The target was a methyltransferase type 11 domain-containing protein from Streptomyces, and the sequence used may represent only one of its domains.

Target sequence: MSDDWTRDPAAAEPAEGPAWSGSDGAQAFAAVEAATDWLLGYPFVFRALSRRGIGAGSVLVDYGCGPGKVADRAARLLGARVIGVDTSPEMLALARAPGTAVAEFHLVEGGRTGGLADGCADAAMCSHVLASLPDEEAVLSVFTEVRRLLRPGGPFVLLSTDPDCGGTEYASLRIGGPGTVHAPGQGLTVRLRRTDGTWQEVRNHAWPVGRIPGLLERAGFRDVVQERPTVEQALDTADPELVRSRPWTGERERPPLVVTTALAA

The binder was a nanobody (VHH) of 116 residues. Both chains are numbered sequentially as shown, without an antibody numbering scheme.

Starting nanobody sequence: EVQLQASGGGLVQAGGSLRLSCAASRSIASVFAVGWYRQAPGKQRELVASIYSTGRLNYPDSVKGRFAISRDNAENTVYLQMNSLKPEDTAVYYCNTQNFSGKDFWGQGTQVTVSS

Backbone model:
Amino acid sequence: MSDDWTRDPAAAEPAEGPAWSGSDGAQAFAAVEAATDWLLGYPFVFRALSRRGIGAGSVLVDYGCGPGKVADRAARLLGARVIGVDTSPEMLALARAPGTAVAEFHLVEGGRTGGLADGCADAAMCSHVLASLPDEEAVLSVFTEVRRLLRPGGPFVLLSTDPDCGGTEYASLRIGGPGTVHAPGQGLTVRLRRTDGTWQEVRNHAWPVGRIPGLLERAGFRDVVQERPTVEQALDTADPELVRSRPWTGERERPPLVVTTALAA
Amino acid sequence: EVQLQASGGGLVQAGGSLRLSCAASRSIASVFAVGWYRQAPGKQRELVASIYSTGRLNYPDSVKGRFAISRDNAENTVYLQMNSLKPEDTAVYYCNTQNFSGKDFWGQGTQVTVSS
């Protein structure tokens, strides 16, 4: 089944491998606005972590930290010692910017973060990594490595986009086309709004929301809970200036982000 | 956007007690932190007591054992019980909440004056 990326003639060349690869990919990702994520995503990830006791004195791994913006914000807000990990050396180069509150950055090679011991982390978060993973083996490899890093009982908070929200006009995100139900791992064209107002096309992989709990359980997690943050909830949880900045019509109609929390068994 | 109204300040003799209240216009059950700060003339605003969403309480040594923060989520109210007051506790006291975007919301201050 063809996704609808061919219907956007203004799109830049789609990413054909791991999303955001190489120096050009890392620079393109750094230019993404991510307004919907700061409205309905990251503050709710921080809330899920904090409600489970993660704060000052905790070690928090950000798996797939990219350029480190979210990890830095988590360190500053929660007071946790944050360790960012990513498969992209180019992303980590951006993340090591002077003045970062993130304590450490590590490269993931062959599915492992060799500089980090089993059980070193009290908690982990992982935002939008699922979308770059082509099959169940890749997803389980990530979840199993996160599980390895966590102490027993440590929370893992996963932020993902619902691939079945296609066709809705979001402020900073467009997902494929309307009315599609996706097979796990199925190719999916996504467009992300850049800070200059232009759009970056990305080839992602669909991971249906209902499949995530089973994959987590297979990787050694338990007590899986999912929530879908709404704009109404964002009035109290996100930045009020951001909430007031736009009508958020699509986000109100069909909230696109899901926060999945599980505990290391 | 939450509005915070602090009350309960006043004049008290050293060794006395006061209880400050802060009414919130929106739920405080889901915020990252609630707290009380104070500012004496010519000094920086300093933390006096906080409750984090983890349930942890935090007090600086200057008030530990004398002050107690509490909250009533059903009434959206934060309290500061201040006992064994000293002249050094004289300040304007502010209530505060912080949400999960890192934004702080402040009440109007209430004056506490401790006479020797």

The site on the target was largely helical. One side comprised Pro43, Phe46, Arg47, Ser50 and Arg51, together with Leu77 and Leu78. The other ran from Glu232 to Arg244, was rich in acidic residues, and included a short loop at Ala238 and Asp239. The starting nanobody met this surface with its three complementarity-determining regions (CDRs) and its N-terminal residue.

All the structures and changes in binding described here were computed, and none was measured in the laboratory. Each mutant was made from, and compared with, the best design up to that point, called the baseline.

## Mutant 1: Thr54Gly

Thr54Gly, in CDR2, gave a higher predicted affinity. The threonine had rested against the target's Gly53, whereas the glycine only grazed Ser50 and Arg51. In CDR1, the binder's Phe32 gained a contact with the target's Ser50. Glycine has no side chain and allows backbone angles that a branched residue resists, so it may have let the loops settle more comfortably against the target. This mutant became the baseline.

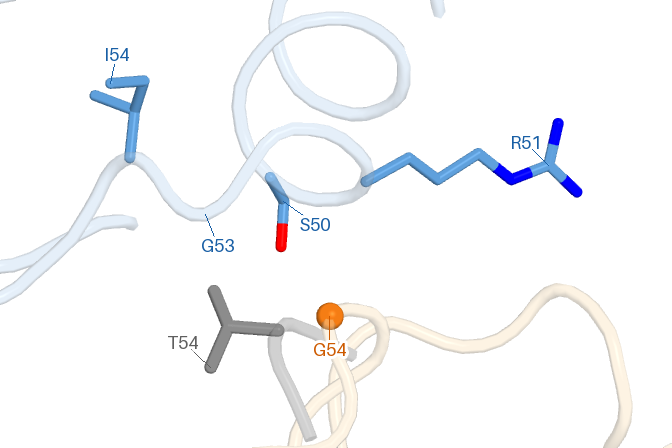
Thr54Gly near the target's Ser50, Arg51, Gly53 and Ile54, with the old side chain in gray, the new residue in orange and target residues in blue. Each close-up shows one of several predicted models, with close polar atoms joined by dashes; the description keeps to bonds found in a majority of the models.

## Mutant 2: Gln98Phe

With Gln98Phe, in CDR3, predicted affinity was essentially unchanged. The glutamine had only skimmed the target's Leu77, and the phenyl ring made firmer contact with it. In CDR1, Arg26 reached the target's Leu235, while Ala29 and Ser30 formed backbone hydrogen bonds with Arg51 and Thr237, respectively. An aromatic ring is a natural partner for leucine, yet the added contacts brought no net gain, and the mutation was not kept.

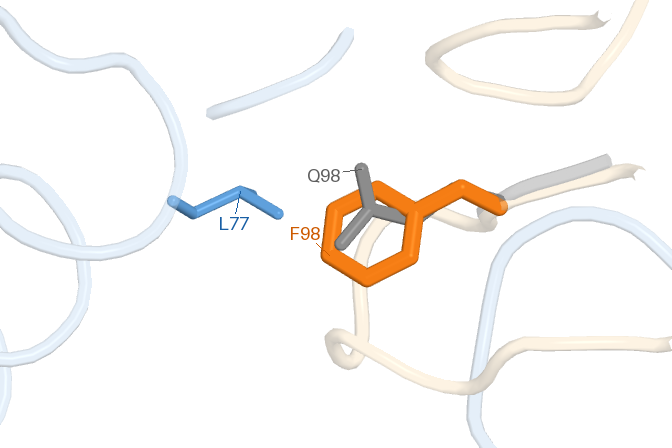
Gln98Phe beside the target's Leu77.

## Mutant 3: Phe100Trp

Phe100Trp, in CDR3, was computed to be strongly unfavorable. The phenylalanine had nestled among the target's Pro43, Phe46, Arg47, Ser50 and Thr237, with its backbone hydrogen-bonded to that of Thr237. Tryptophan retained most of these contacts but now met Ser50 through a hydrogen bond, and the binder's Ser53 lost its own hydrogen bond to that residue. The pocket was probably a close fit for a phenyl ring, so that the larger indole could enter only by disturbing its neighbors. Phe100 was retained.

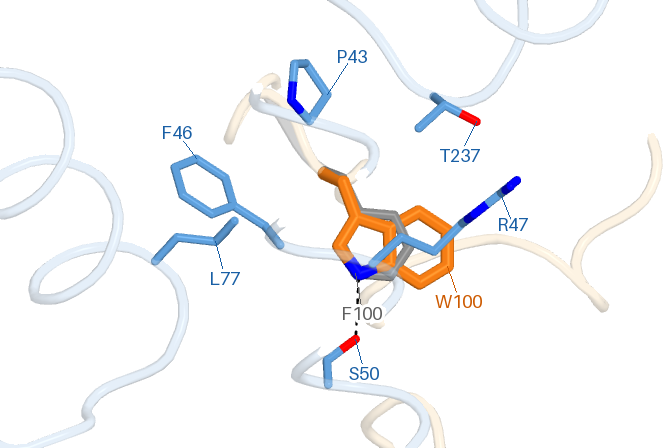
Phe100Trp among the target's Pro43, Phe46, Arg47, Ser50, Leu77 and Thr237.

## Mutant 4: Arg26His

Predicted affinity was lower for Arg26His, in CDR1. The arginine had formed a salt bridge with the target's Asp236, but the histidine held no lasting contact with the target. Shorter than arginine and mostly uncharged at neutral pH, histidine presumably offered neither the reach nor the charge to pair with the carboxylate. The baseline stood.

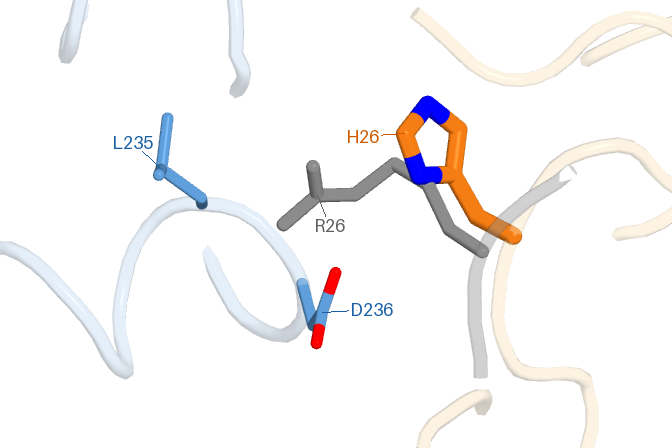
Arg26His near the target's Leu235 and Asp236.

## Mutant 5: Gln98Ile

Gln98Ile made no appreciable difference to predicted affinity. Like the glutamine, the isoleucine merely brushed the target's Leu77. Polar, aromatic and aliphatic side chains had now performed alike at this CDR3 position, suggesting that it contributed little to the interface. Gln98 stayed.

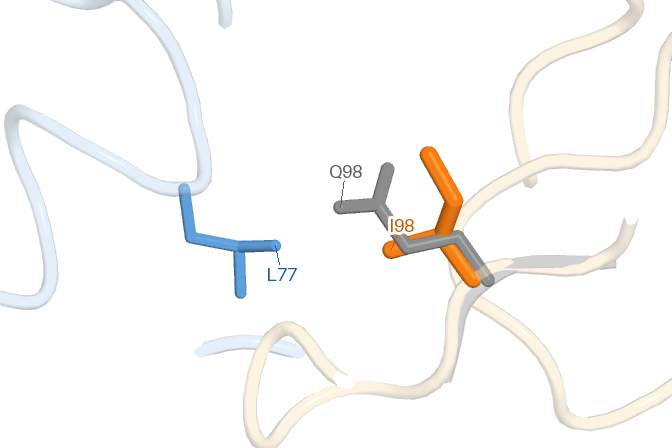
Gln98Ile beside the target's Leu77.

## Mutant 6: Phe100Asp

For Phe100Asp, predicted affinity was much lower. Where the phenyl ring had contacted both sides of the site, the mutant could not be placed on the target with any certainty, so its contacts were unknown. A small, charged side chain would be expected to leave the space beside the target's Pro43 and Phe46 unfilled and to pay heavily for shedding its water. The mutation was discarded.

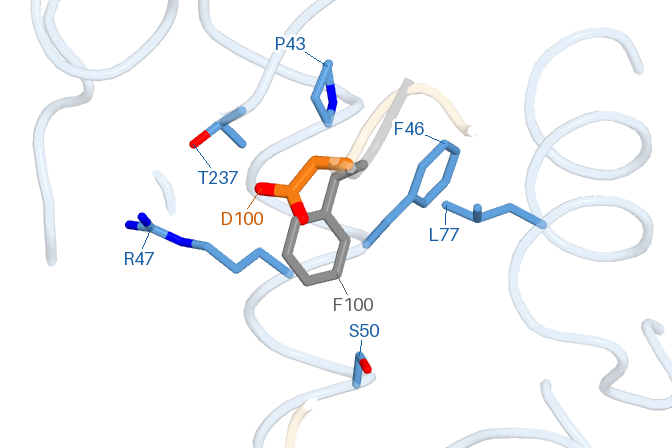
Phe100Asp, laid onto the baseline's pose, with the target's Pro43, Phe46, Arg47, Ser50, Leu77 and Thr237.

## Mutant 7: Arg26Tyr

Arg26Tyr lowered predicted affinity sharply. The salt bridge to the target's Asp236 disappeared, and the tyrosine found no stable contact in its place. A second salt bridge, between the binder's Glu1 and the target's Arg244, was also lost, which may explain why tyrosine fared worse than histidine. Both results suggested that a neutral ring was a poor substitute for a long, positive side chain here, and Arg26 was kept.

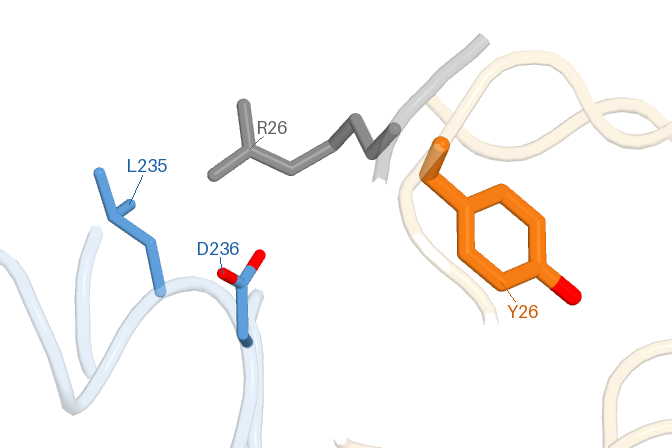
Arg26Tyr near the target's Leu235 and Asp236.

## Mutant 8: Phe32Met + Phe100Asp + Ser101Val

The combination Phe32Met + Phe100Asp + Ser101Val was computed to be highly unfavorable. In the baseline, Phe32 lay against the target's Ser50, Leu77 and Leu78, Phe100 filled its pocket, and Ser101 hydrogen-bonded to the backbone at Thr237 and Asp239. No reliable binding arrangement emerged for the mutant. Because Phe100Asp had done as much alone, the result said little about the other two mutations. None was carried forward.

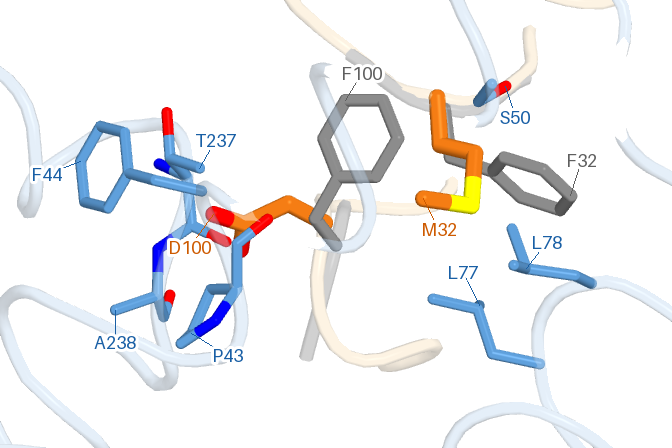
Phe100Asp and Phe32Met, laid onto the baseline's pose, with the target's Pro43, Phe44, Ser50, Leu77, Leu78, Thr237 and Ala238.

## Mutant 9: Arg56Met

Arg56Met, in CDR2, was computed to be neutral. The arginine had made only glancing contact with the target's Ala56, and the methionine made no persistent contact, although the binder's Arg26 gained one with Leu235. Unlike Arg26, this arginine had no acidic partner on the target, which probably explained why its charge was dispensable. The baseline was unchanged.

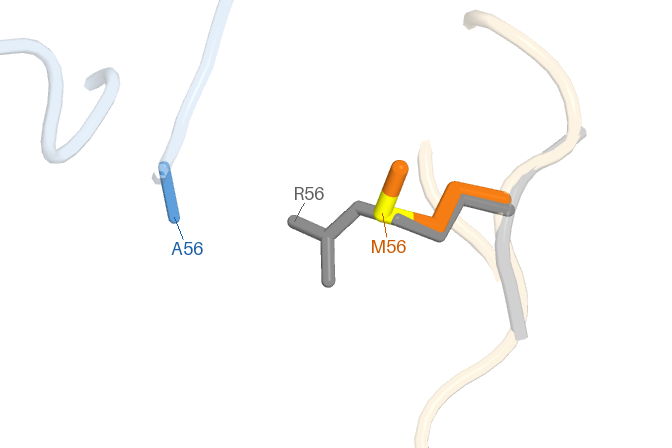
Arg56Met near the target's Ala56.

## Mutant 10: Phe100Gly

A large fall in predicted affinity followed Phe100Gly. With the ring removed from its pocket between the target's Phe46 and Thr237, the position of the nanobody was again uncertain. Glycine introduced neither charge nor bulk, so the loss pointed to the ring itself as the source of support, though added loop flexibility may have contributed. Phe100 remained in place.

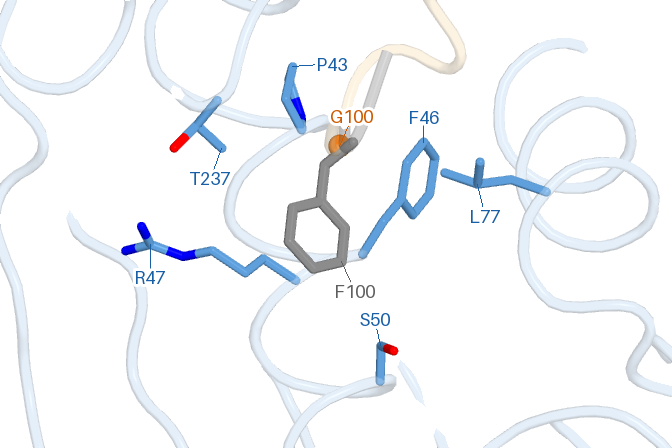
Phe100Gly with the target's Pro43, Phe46, Arg47, Ser50, Leu77 and Thr237.

## Mutant 11: Ser30Trp

Predicted affinity stayed about level with Ser30Trp, in CDR1. The baseline's serine had lightly contacted the target's Arg47, Arg51 and Thr237, whereas the tryptophan lay against both arginines. Indole rings often associate well with arginine side chains, but here the extra contact yielded no evident benefit. The position apparently had room for bulk without needing it, and the serine was kept.

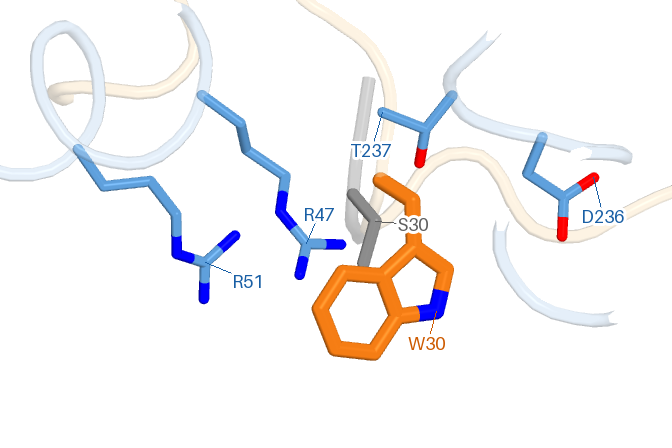
Ser30Trp with the target's Arg47, Arg51, Asp236 and Thr237.

## Mutant 12: Ser30Arg + Arg56Asn + Ser101Phe

Together, Ser30Arg + Arg56Asn + Ser101Phe were computed to be unfavorable. The new Arg30 brought a positive charge close to the target's Arg47, and Asn56 gave up the faint contact with Ala56. Phe101 reached further than the serine, adding contacts with the target's Trp38 and Arg73, including a backbone hydrogen bond to the latter, but it lost the hydrogen bond to the Asp239 backbone. Repulsion at position 30 was a plausible cause, although no single mutant tested it. The set was rejected.

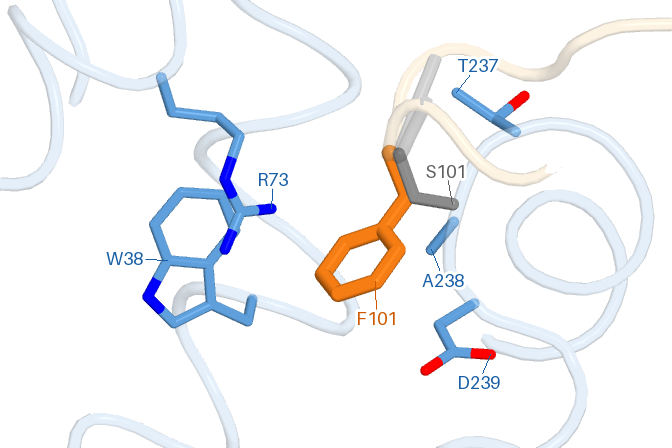
Ser101Phe with the target's Trp38, Arg73, Thr237, Ala238 and Asp239.

## Mutant 13: Asn99Asp

Asn99Asp, in CDR3, left predicted affinity much as it was. The asparagine had touched the target's Thr237 and hydrogen-bonded to the Ala238 backbone. The aspartate lay against Ala238 without that bond, close to the similarly charged Asp239.

Elsewhere, the salt bridges of the binder's Glu1 and Arg26 were lost, as was the contact of Phe32 with the target's Ser50. The binder's Val2 and Arg26 instead met Pro240, and Ser101 met Trp38. These gains may have offset the losses, which would mean that the Arg26 salt bridge was not indispensable in every arrangement. The mutation was not adopted.

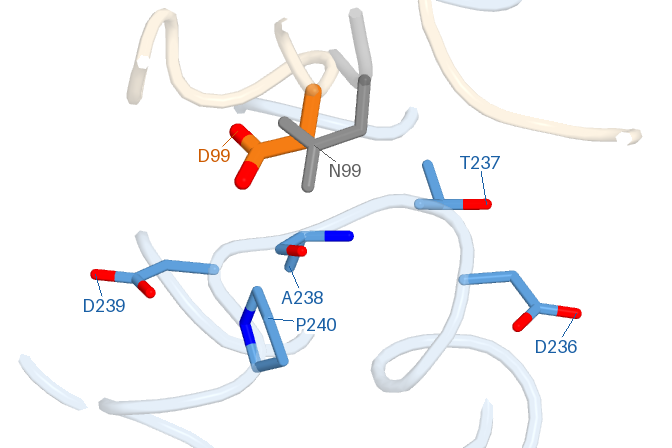
Asn99Asp alongside the target's Asp236, Thr237, Ala238, Asp239 and Pro240.

## Mutant 14: Arg26Lys + Asn99His + Phe100Met

Predicted affinity was far lower with Arg26Lys + Asn99His + Phe100Met. The original residues had supplied the salt bridge to the target's Asp236, the hydrogen bond to Ala238 and the ring in the pocket, and no dependable placement was found for the mutant. Lysine preserved the charge and methionine the nonpolar character, but neither preserved the shape. Earlier results made the loss of Phe100 the likeliest cause, though the three effects could not be separated. The baseline held.

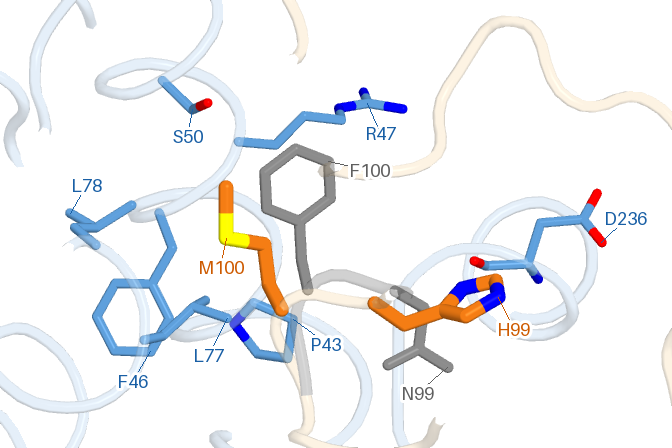
Phe100Met and Asn99His, laid onto the baseline's pose, with the target's Pro43, Phe46, Arg47, Ser50, Leu77, Leu78 and Asp236.

## Mutant 15: Val31Arg

Val31Arg, in CDR1, was computed to be favorable. The valine had made no sustained contact with the target, but the longer arginine lay against Asp236 and formed a salt bridge with it. That aspartate now had two positive partners on the binder, Arg26 and Arg31. The new pairing apparently outweighed the loss of the hydrogen bond from the binder's Ser101 to the target's Asp239 backbone. This mutant became the baseline, with Thr54Gly retained.

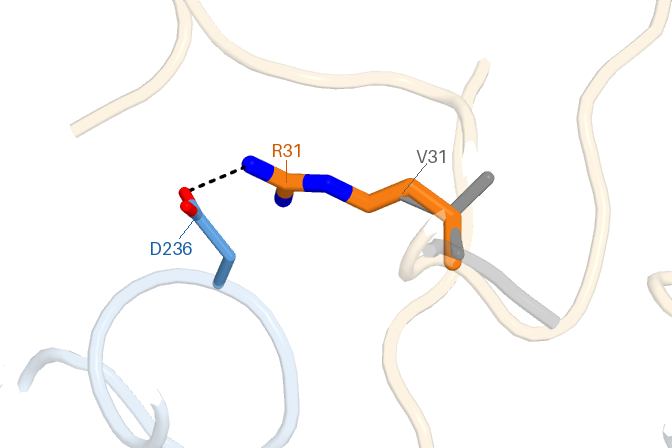
Val31Arg beside the target's Asp236.

## Mutant 16: Phe32His + Ala33Ile + Ser101Asp

Phe32His + Ala33Ile + Ser101Asp raised predicted affinity. In CDR1, His32 kept the phenylalanine's contact with the target's Leu77 but not those with Ser50 and Leu78, and Ile33, like the alanine, had no regular contact with the target. In CDR3, Asp101 lay against Ala238 and Asp239 as the serine had, despite sharing the charge of Asp239.

These local changes did not explain the gain. The unmutated Asn99, however, acquired a hydrogen bond to the target's Leu235 backbone and a contact with Asp236, so CDR3 may have become better seated. No single mutation could be credited, and all three passed into the new baseline.

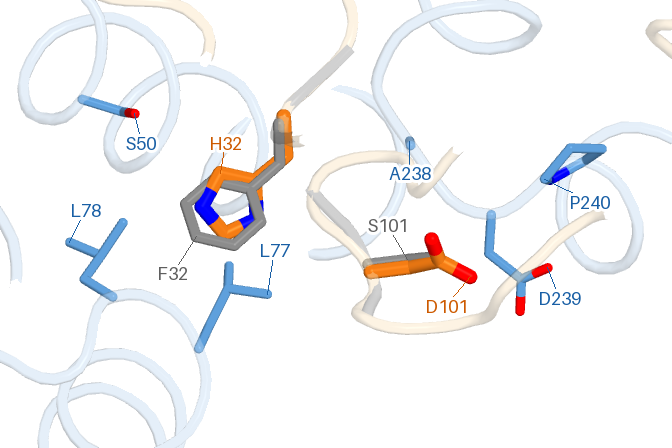
Ser101Asp and Phe32His with the target's Ser50, Leu77, Leu78, Ala238, Asp239 and Pro240.

## Mutant 17: Ser53Thr

Ser53Thr, in CDR2, had no clear effect on predicted affinity. Threonine preserved the serine's hydrogen bond to the target's Ser50 and added contacts with Ser50 and Arg51. The hydroxyl common to both residues was probably the useful feature, with the extra methyl group simply tolerated. Ser53 was retained.

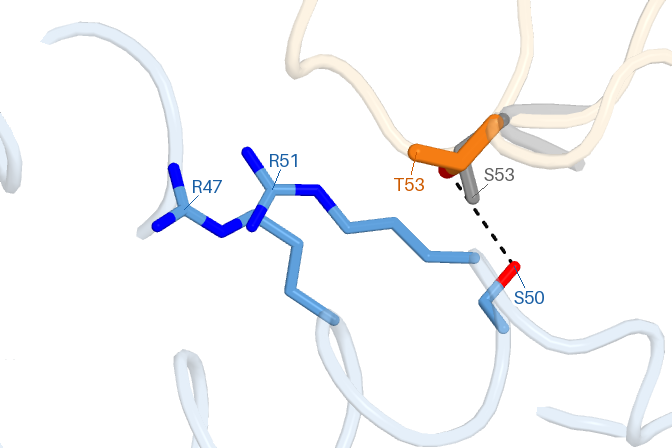
Ser53Thr with the target's Arg47, Ser50 and Arg51.

## The final design

The best design was mutant 16, which carried Val31Arg + Phe32His + Ala33Ile + Thr54Gly + Ser101Asp. Its predicted affinity was much higher than that of the starting nanobody, and its interface was modelled with confidence.

Final nanobody sequence: EVQLQASGGGLVQAGGSLRLSCAASRSIASRHIVGWYRQAPGKQRELVASIYSGGRLNYPDSVKGRFAISRDNAENTVYLQMNSLKPEDTAVYYCNTQNFDGKDFWGQGTQVTVSS

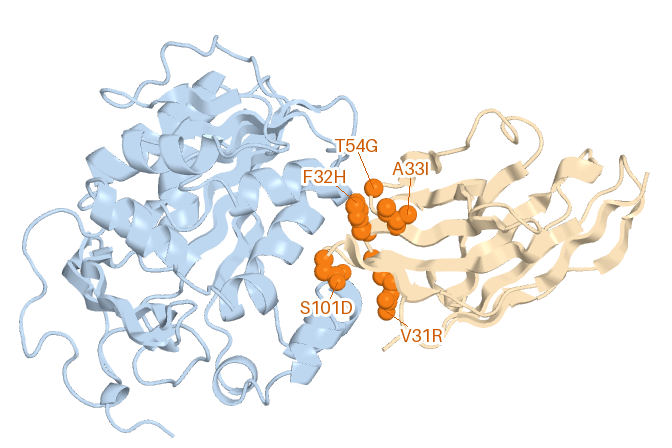
The final complex, with the target in pale blue, the nanobody in pale orange and the side chains that differ from the start as orange spheres.

Above all, the predictions favored phenylalanine at binder position 100, in the pocket formed by the target's Pro43, Phe46, Arg47, Ser50, Leu77 and Thr237. They also favored long, positive side chains facing the target's acidic stretch. Arg26 and Arg31 both paired with Asp236, while the unvaried Lys103 formed salt bridges with Asp239 and Glu241 in the final model.

Around these residues, the preferred design had glycine at position 54, a small hydroxyl side chain at 53 to meet the target's Ser50, and an asparagine at 99 bonding to the target's backbone, although aspartate was tolerated there. His32, Ile33 and Asp101 were supported only as a group.

The changes to avoid, by these predictions, were replacing Phe100 with a larger, smaller or charged residue, putting a neutral ring at position 26 and, less certainly, placing a positive charge at position 30 beside the target's Arg47. Extra nonpolar contact at positions 30, 53 and 98 was accommodated but did not raise predicted affinity.